# Nanobody substitutions against bacterial 3-beta hydroxysteroid dehydrogenase

Target, a bacterial 3-beta hydroxysteroid dehydrogenase: MKIALVGASGQAGSRILNELSQRNHIITAIARDTAKIASLPGVTAAQGDIADPEGLAAVLKGHDVIISSVHFTDFDKDKLIAAVKASGVKRYYVVGGAGSLEVAPGVPLNATPEFPAAVKPESEGGARYLEALKAEEDLNWTYLSPSALFVAGERTGRFRLGTDQLLVGPNGSSISFEDYAIALVDEIEAPRHERRRFTVGY

Starting nanobody, numbered sequentially along the chain: EVQLVESGGGLVQPGRSLTLSCAASGFSVATNATGWYRQAPGKQRELVAAIFFTFTFYADSVKGRFTISRDNAKNSIYLQMNSLRPEDTALYYCAALLEDTDRQYWGQGTQVTVSS

The predicted pose of the binder on its target:
């Protein structure tokens, strides 16, 4: 597939780029600074900036799939969604946040008393982005929430999938960037969560 | 400036315990994911344990033997290593993933050697 990846140089984005390249996809890796994008088979670097949604839309046009992997405090959500819509590409995958996953019915993780105030802007940004996507009628979007602990680790291929509830195992709630990338690319190759949020964890 | 300084490594006999410490500066351990990675000779660096707020992770090889903890007042994380085995021999690194920069930061490492 031809895939456009916004945020290809970040922690999650770089693992997604690796996974896509290893599966022989054709990737346009997009960043403001292309020097930070890994040199991999099938990868072409392109400059793009969410602050210029018309310019970004032109770079996105002609792809089968768009993926965004960006921090929610780093951009205007309306500009990124507008760029995706203006590109004409319908299949849109978002590296989401865990804060809107429920720890009990109707109780999001980021609304619990112990949720740290310093993380709330990013977490609430992710939750608002999910709500904005749910309001979109013209996009075939998918939002993959990580687990609460989202760090560099092993690529094992062994994980669980869920929908709107935080996945908690014997040692808490976690997923590596590497296994998260597997779950996301598996979804792109065989869609099971069209116009929905899902989650991945151990 | 972000810094992570490990201490507490050493030579120990199998079955014994060690506690590794990591003093952090330039960021808060309370609001960023932190953890311990290790690299044995000739092997890739692997995640051993991580902590973020109340959530933890442990590699299968260390579950039940190792415990990660955090002291927000001292801005430090710890790894309690019990029932040590020769295969735990490695250079142990403290690491942090900073949300502000989306970058992983590393300490210099502390050597743990488990042999009779």

All structures and binding outcomes here are computed predictions, with no affinity measurements behind them.

## CDR2 and CDR3

Step 1. With the starting nanobody as the baseline, what do F57I in CDR2 and R103N in CDR3 do together?

Result: The variant is expected to be a weaker binder. It loses an aromatic ring and a positive charge at once, so neither loss can be singled out. Neither design is placed reliably on the target, which leaves no contacts to compare.

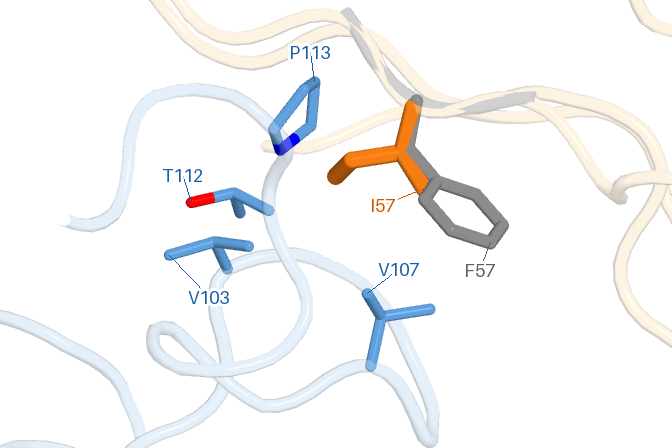
F57I near target Val103, Val107, Thr112 and Pro113, with the old binder laid onto the new pose, the old side chain gray, the new one orange and target residues blue. In every panel, a dashed line is a polar contact in that particular model; only those that persist from model to model count as bonds in the text.

Step 2. How does the CDR2 substitution I51Y fare?

Result: A weaker binder is expected, and Ile51 stays. In nanobodies this position usually points into the fold, where a bulky tyrosine might disturb the loop, but the modelled complex is too uncertain to confirm this.

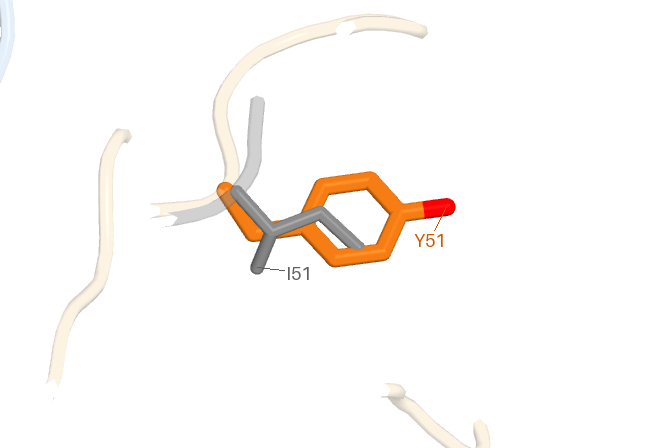
I51Y with the binders superimposed and no target residue close enough to draw.

Step 3. What follows from Q104S in CDR3?

Result: The serine variant is expected to bind more weakly than the baseline. Serine is still polar but much shorter than glutamine, so reach may matter here, although no dependable contacts support the idea.

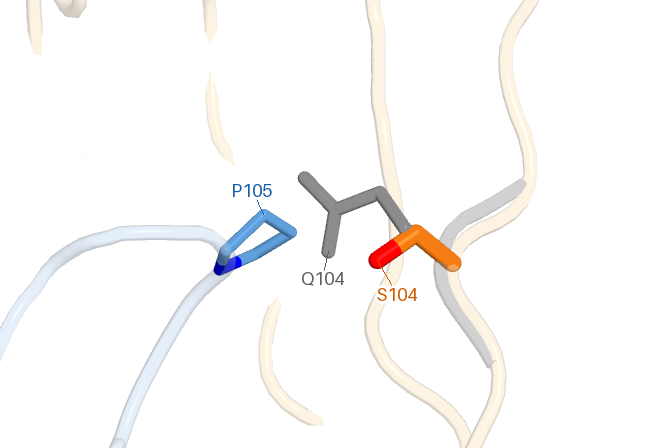
Q104S near target Pro105, with the old binder overlaid on the new pose.

Step 4. What happens when T56G and R103G put a glycine into both CDR2 and CDR3?

Result: Together they are expected to make a weaker binder, and neither is kept. Glycine can loosen a loop and raise the cost of ordering it on binding. That remains a general possibility, since the binding geometry is unresolved.

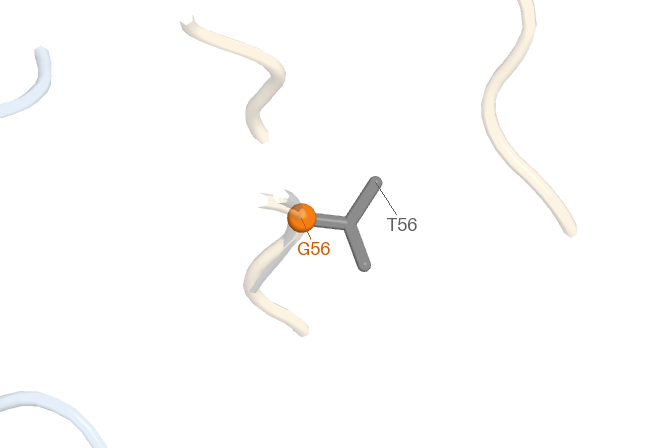
T56G in an overlay of the two binders, with no target residue near enough to show.

Step 5. How does F55H in CDR2 compare with the baseline?

Result: With histidine, the nanobody is expected to be a weaker binder. The ring becomes smaller and more polar, which suggests that hydrophobic surface is useful at this position. Neither model establishes which target residues it meets.

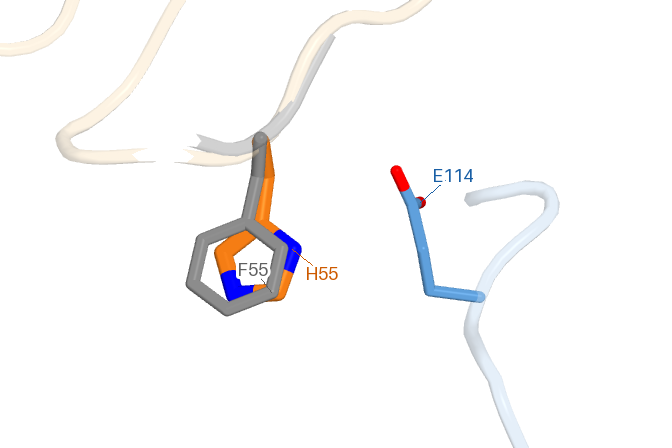
F55H beside target Glu114, with the binders superimposed.

## Along CDR3

Step 6. What is the effect of D102N?

Result: The expectation is a weaker binder, so Asp102 remains. Asparagine has nearly the same shape but no charge, hinting that the carboxylate contributes something. Uncertain placement leaves open whether it serves the interface or the loop itself.

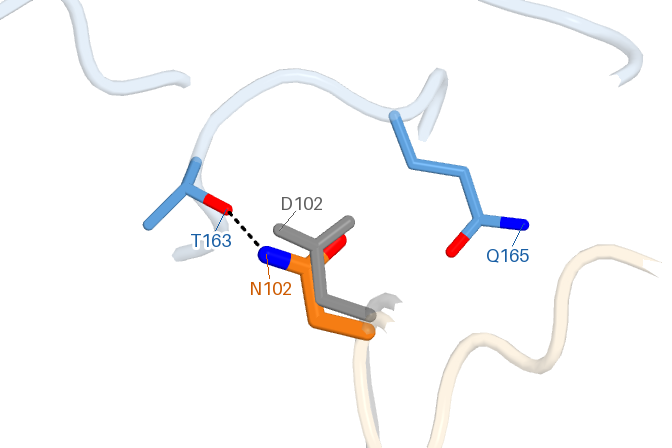
D102N near target Thr163 and Gln165, with the old binder laid onto the new pose.

Step 7. How does the nanobody respond to E99R combined with Q104D?

Result: It is expected to become a weaker binder. One substitution reverses a negative charge, and the other adds a negative charge farther along the loop. There are no trustworthy contacts to separate their effects.

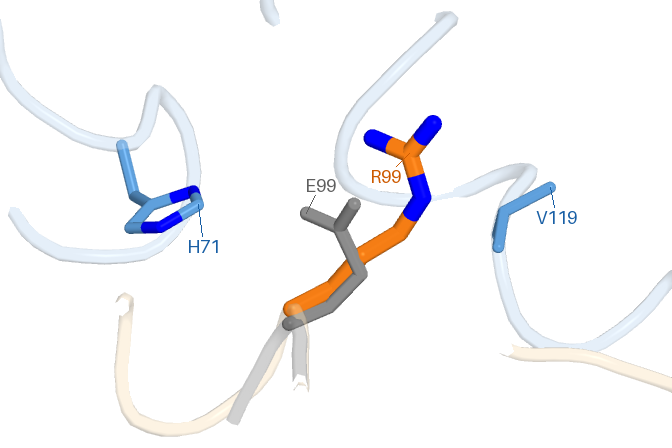
E99R with target His71 and Val119.

Step 8. What comes of pairing L97M with D102T?

Result: This pair is expected to bind more weakly and is set aside. A branched hydrophobic side chain becomes a flexible one, and the carboxylate at 102 is removed. The outcome agrees with step 6, but methionine could also be responsible, and the models cannot settle it.

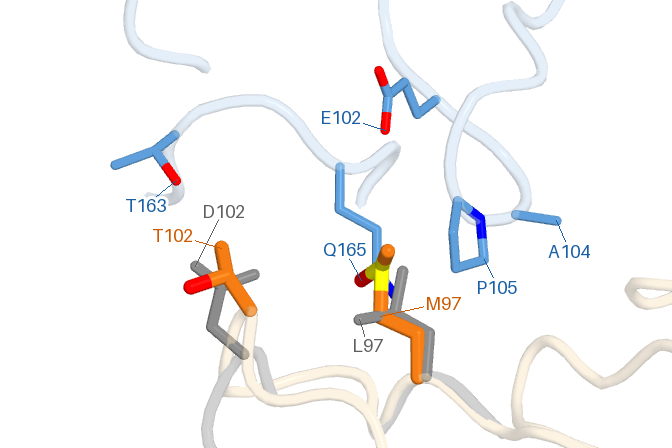
L97M and D102T in an overlay, near target Glu102, Ala104, Pro105, Thr163 and Gln165.

## CDR2 and the other binding loops

Step 9. What does T56E do in CDR2?

Result: Glutamate here is expected to give a weaker binder. Threonine suits extended backbone, so a long, charged replacement might unsettle the local structure. The complex is too poorly defined to offer an explanation from contacts.

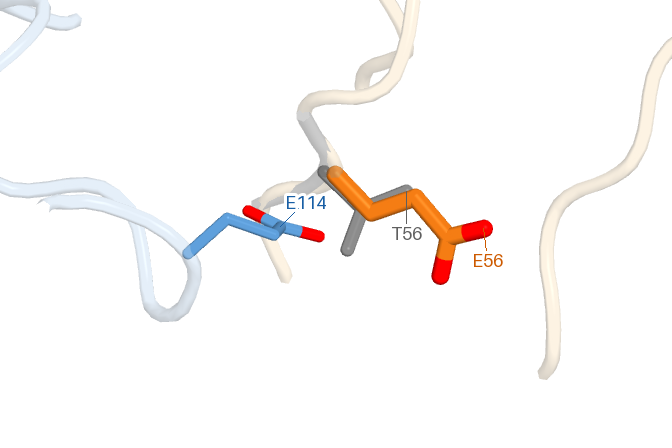
T56E near target Glu114, with the binders overlaid.

Step 10. How does the ring exchange F55W turn out?

Result: The tryptophan variant is expected to be a weaker binder. Both a larger ring and the smaller, more polar one of step 5 fall behind phenylalanine. Size and polarity may both matter, though this inference lacks reliable contacts.

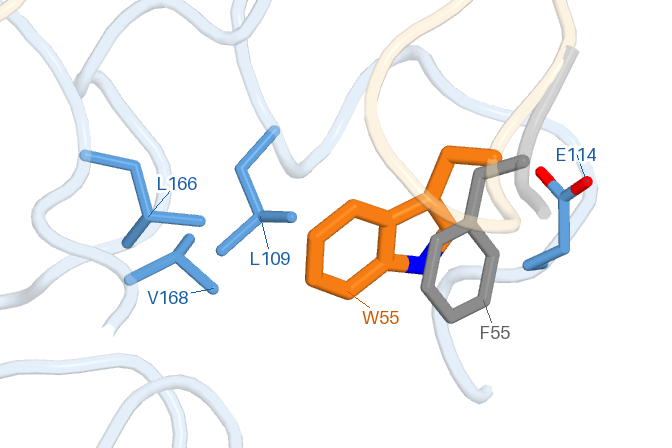
F55W in an overlay, among target Leu109, Glu114, Leu166 and Val168.

Step 11. What happens with F57E in CDR2 plus D102L in CDR3?

Result: A weaker binder is expected from the combination. One site goes from hydrophobic to acidic and the other does the reverse. With no settled orientation on the target, the cost cannot be assigned to either.

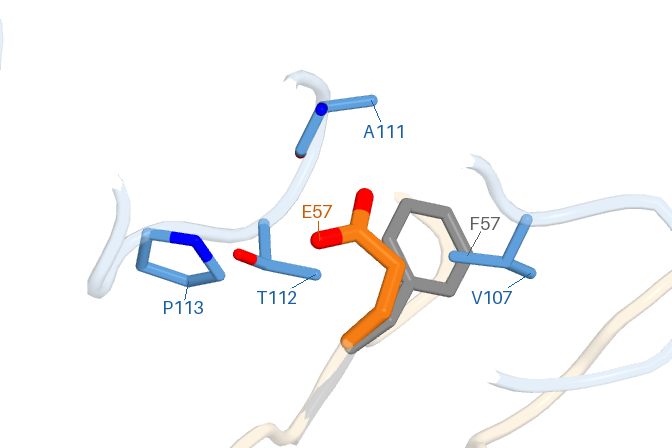
F57E near target Val107, Ala111, Thr112 and Pro113, with the binders superimposed.

Step 12. How does F57V fare on its own?

Result: It is expected to yield a weaker binder, and the starting sequence is still the baseline. This substitution isolates position 57 and suggests that a small, branched side chain replaces the ring poorly. Its contacts remain uncertain.

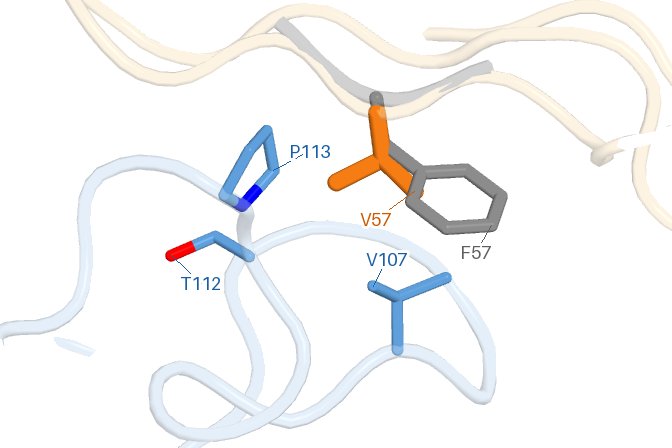
F57V in an overlay, near target Val107, Thr112 and Pro113.

Step 13. What follows from A33T in CDR1 together with F57Y?

Result: The variant is expected to be a much stronger binder and becomes the baseline. The nanobody now has a well-defined position on the target. Its Thr33 lightly brushes target Leu149 and Val151 on a strand, while Tyr57 rests against target Ser174.

Tyrosine keeps the ring and adds a hydroxyl that may suit this polar neighbour, and threonine may fill a little space that alanine leaves empty. Because they arrive together, neither can take the credit alone.

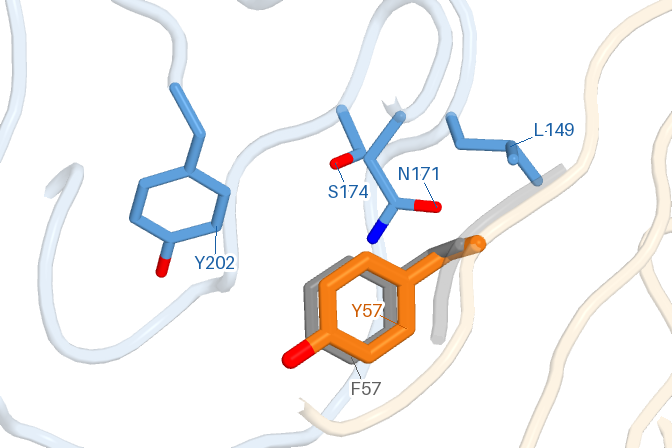
F57Y with target Leu149, Asn171, Ser174 and Tyr202.

## CDR3 at positions 99 and 104

Step 14. With Thr33 and Tyr57 in place, what does E99F do?

Result: A stronger binder is expected, and Phe99 joins the baseline. Glu99 only grazes target His71. Phe99 forms a hydrogen bond to that histidine through its backbone and also packs against Val119 in a target helix.

A hydrophobic ring probably suits the valine better than a carboxylate does. The hydrogen bond uses the main chain, so any help from the ring would be indirect, perhaps through positioning the loop.

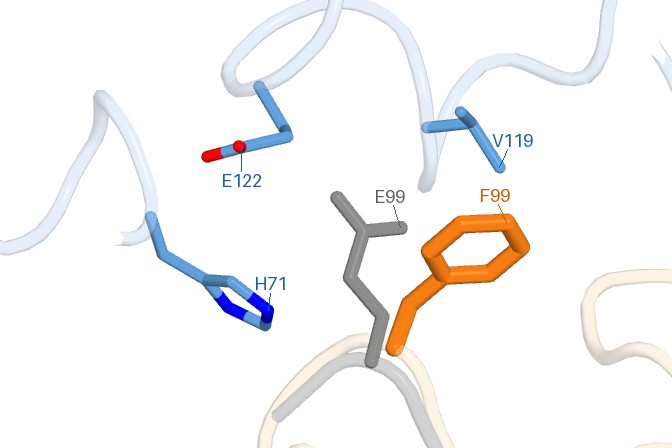
E99F with target His71, Val119 and Glu122.

Step 15. How does Q104A compare with this baseline?

Result: The alanine variant is expected to be a much weaker binder, so Gln104 stays. Glutamine makes only glancing contact with target Gln11 and Ala152, and alanine retains the first of these. So small a change in contacts does not explain so large a drop. Glutamine might help to shape CDR3, which would also fit steps 3 and 7.

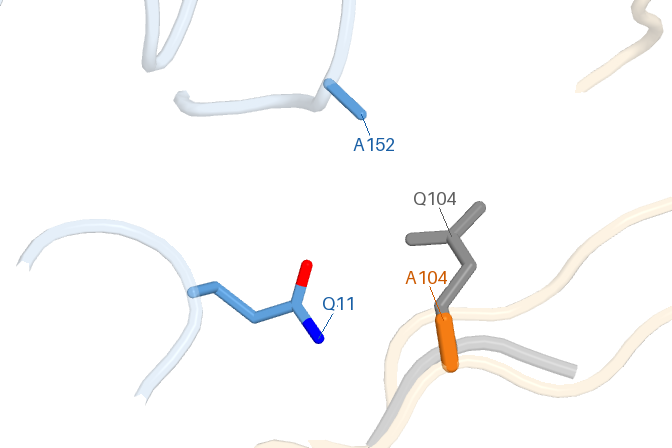
Q104A with target Gln11 and Ala152.

## The rings of CDR2

Step 16. What is the effect of Y57V?

Result: Valine is expected to make a weaker binder and is not carried forward. In the current baseline, Tyr57 lies against target Asn171, Ser174 and Tyr202. Valine keeps Ser174 and picks up target Leu149 but loses the other two. As in step 12, it appears too short to stand in for a ring.

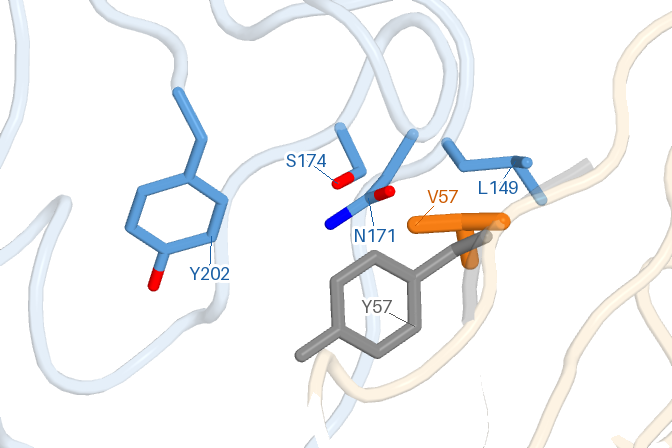
Y57V with target Leu149, Asn171, Ser174 and Tyr202.

Step 17. How does the nanobody fare with F53E?

Result: It is expected to be a much weaker binder, and Phe53 is retained. The ring lies along a target loop at Glu114, Phe115 and Pro116, whereas glutamate keeps only Pro116. The binder's Phe52 gains a contact with that proline, which does not make up the difference. Lost hydrophobic packing is a likely cause, possibly with repulsion from target Glu114.

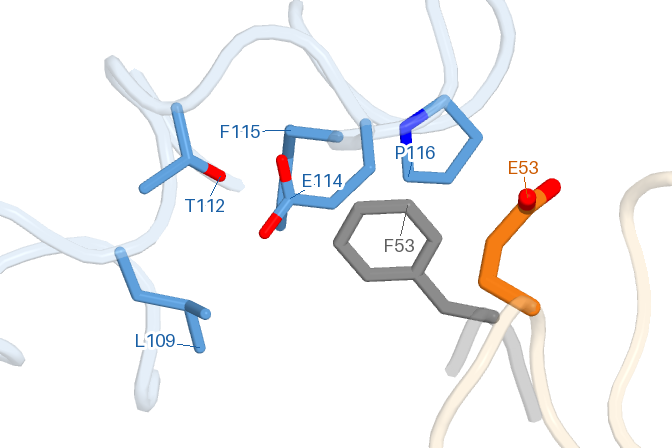
F53E with target Leu109, Thr112, Glu114, Phe115 and Pro116.

## The whole interface

The best design overall comes from step 14, carries A33T, F57Y and E99F, and is expected to be a much stronger binder than the start.

Its sequence: EVQLVESGGGLVQPGRSLTLSCAASGFSVATNTTGWYRQAPGKQRELVAAIFFTFTYYADSVKGRFTISRDNAKNSIYLQMNSLRPEDTALYYCAALLFDTDRQYWGQGTQVTVSS

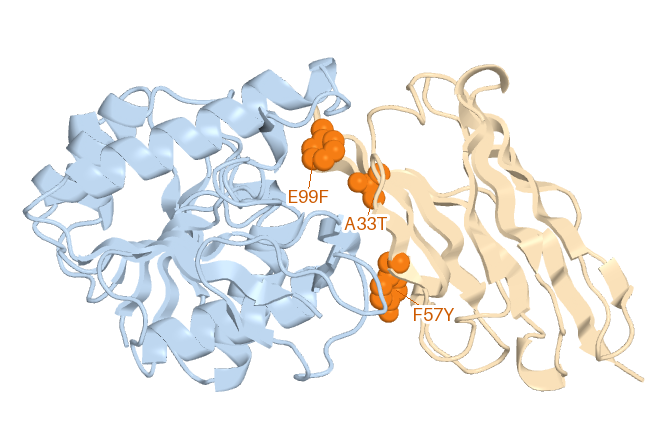
The final complex, with the target pale blue, the binder pale orange and the side chains changed by A33T, F57Y and E99F as orange spheres.

The predictions favor an aromatic CDR2 spread over the target's loops and strands. The binder's Phe52 meets target Val119 and Leu149, Phe53 covers the loop from Glu114 to Pro116, and Phe55 sits in a largely hydrophobic patch that includes target Leu109, Leu149 and Leu166. At the more polar site around target Asn171, Ser174 and Tyr202, the favored residue is Tyr57, introduced together with Thr33 in CDR1. The backbone of the binder's Tyr58 adds a hydrogen bond to Asn171.

In CDR3, the models favor hydrophobic side chains at 97 and 99: leucine against target Gln11 and Phe177, and phenylalanine against target Val119. Polar contacts complete the interface, with the binder's Asp102 hydrogen bonding to target Gln11 and its framework Tyr37 to the backbone of target Ala152. Glutamine is preferred at binder position 104 despite its light contacts.

The predictions argue most clearly against an acid at binder position 53 or alanine at 104. They also disfavor histidine or tryptophan at 55, valine at 57, tyrosine at 51, glutamate at 56 and removal of the carboxylate at 102.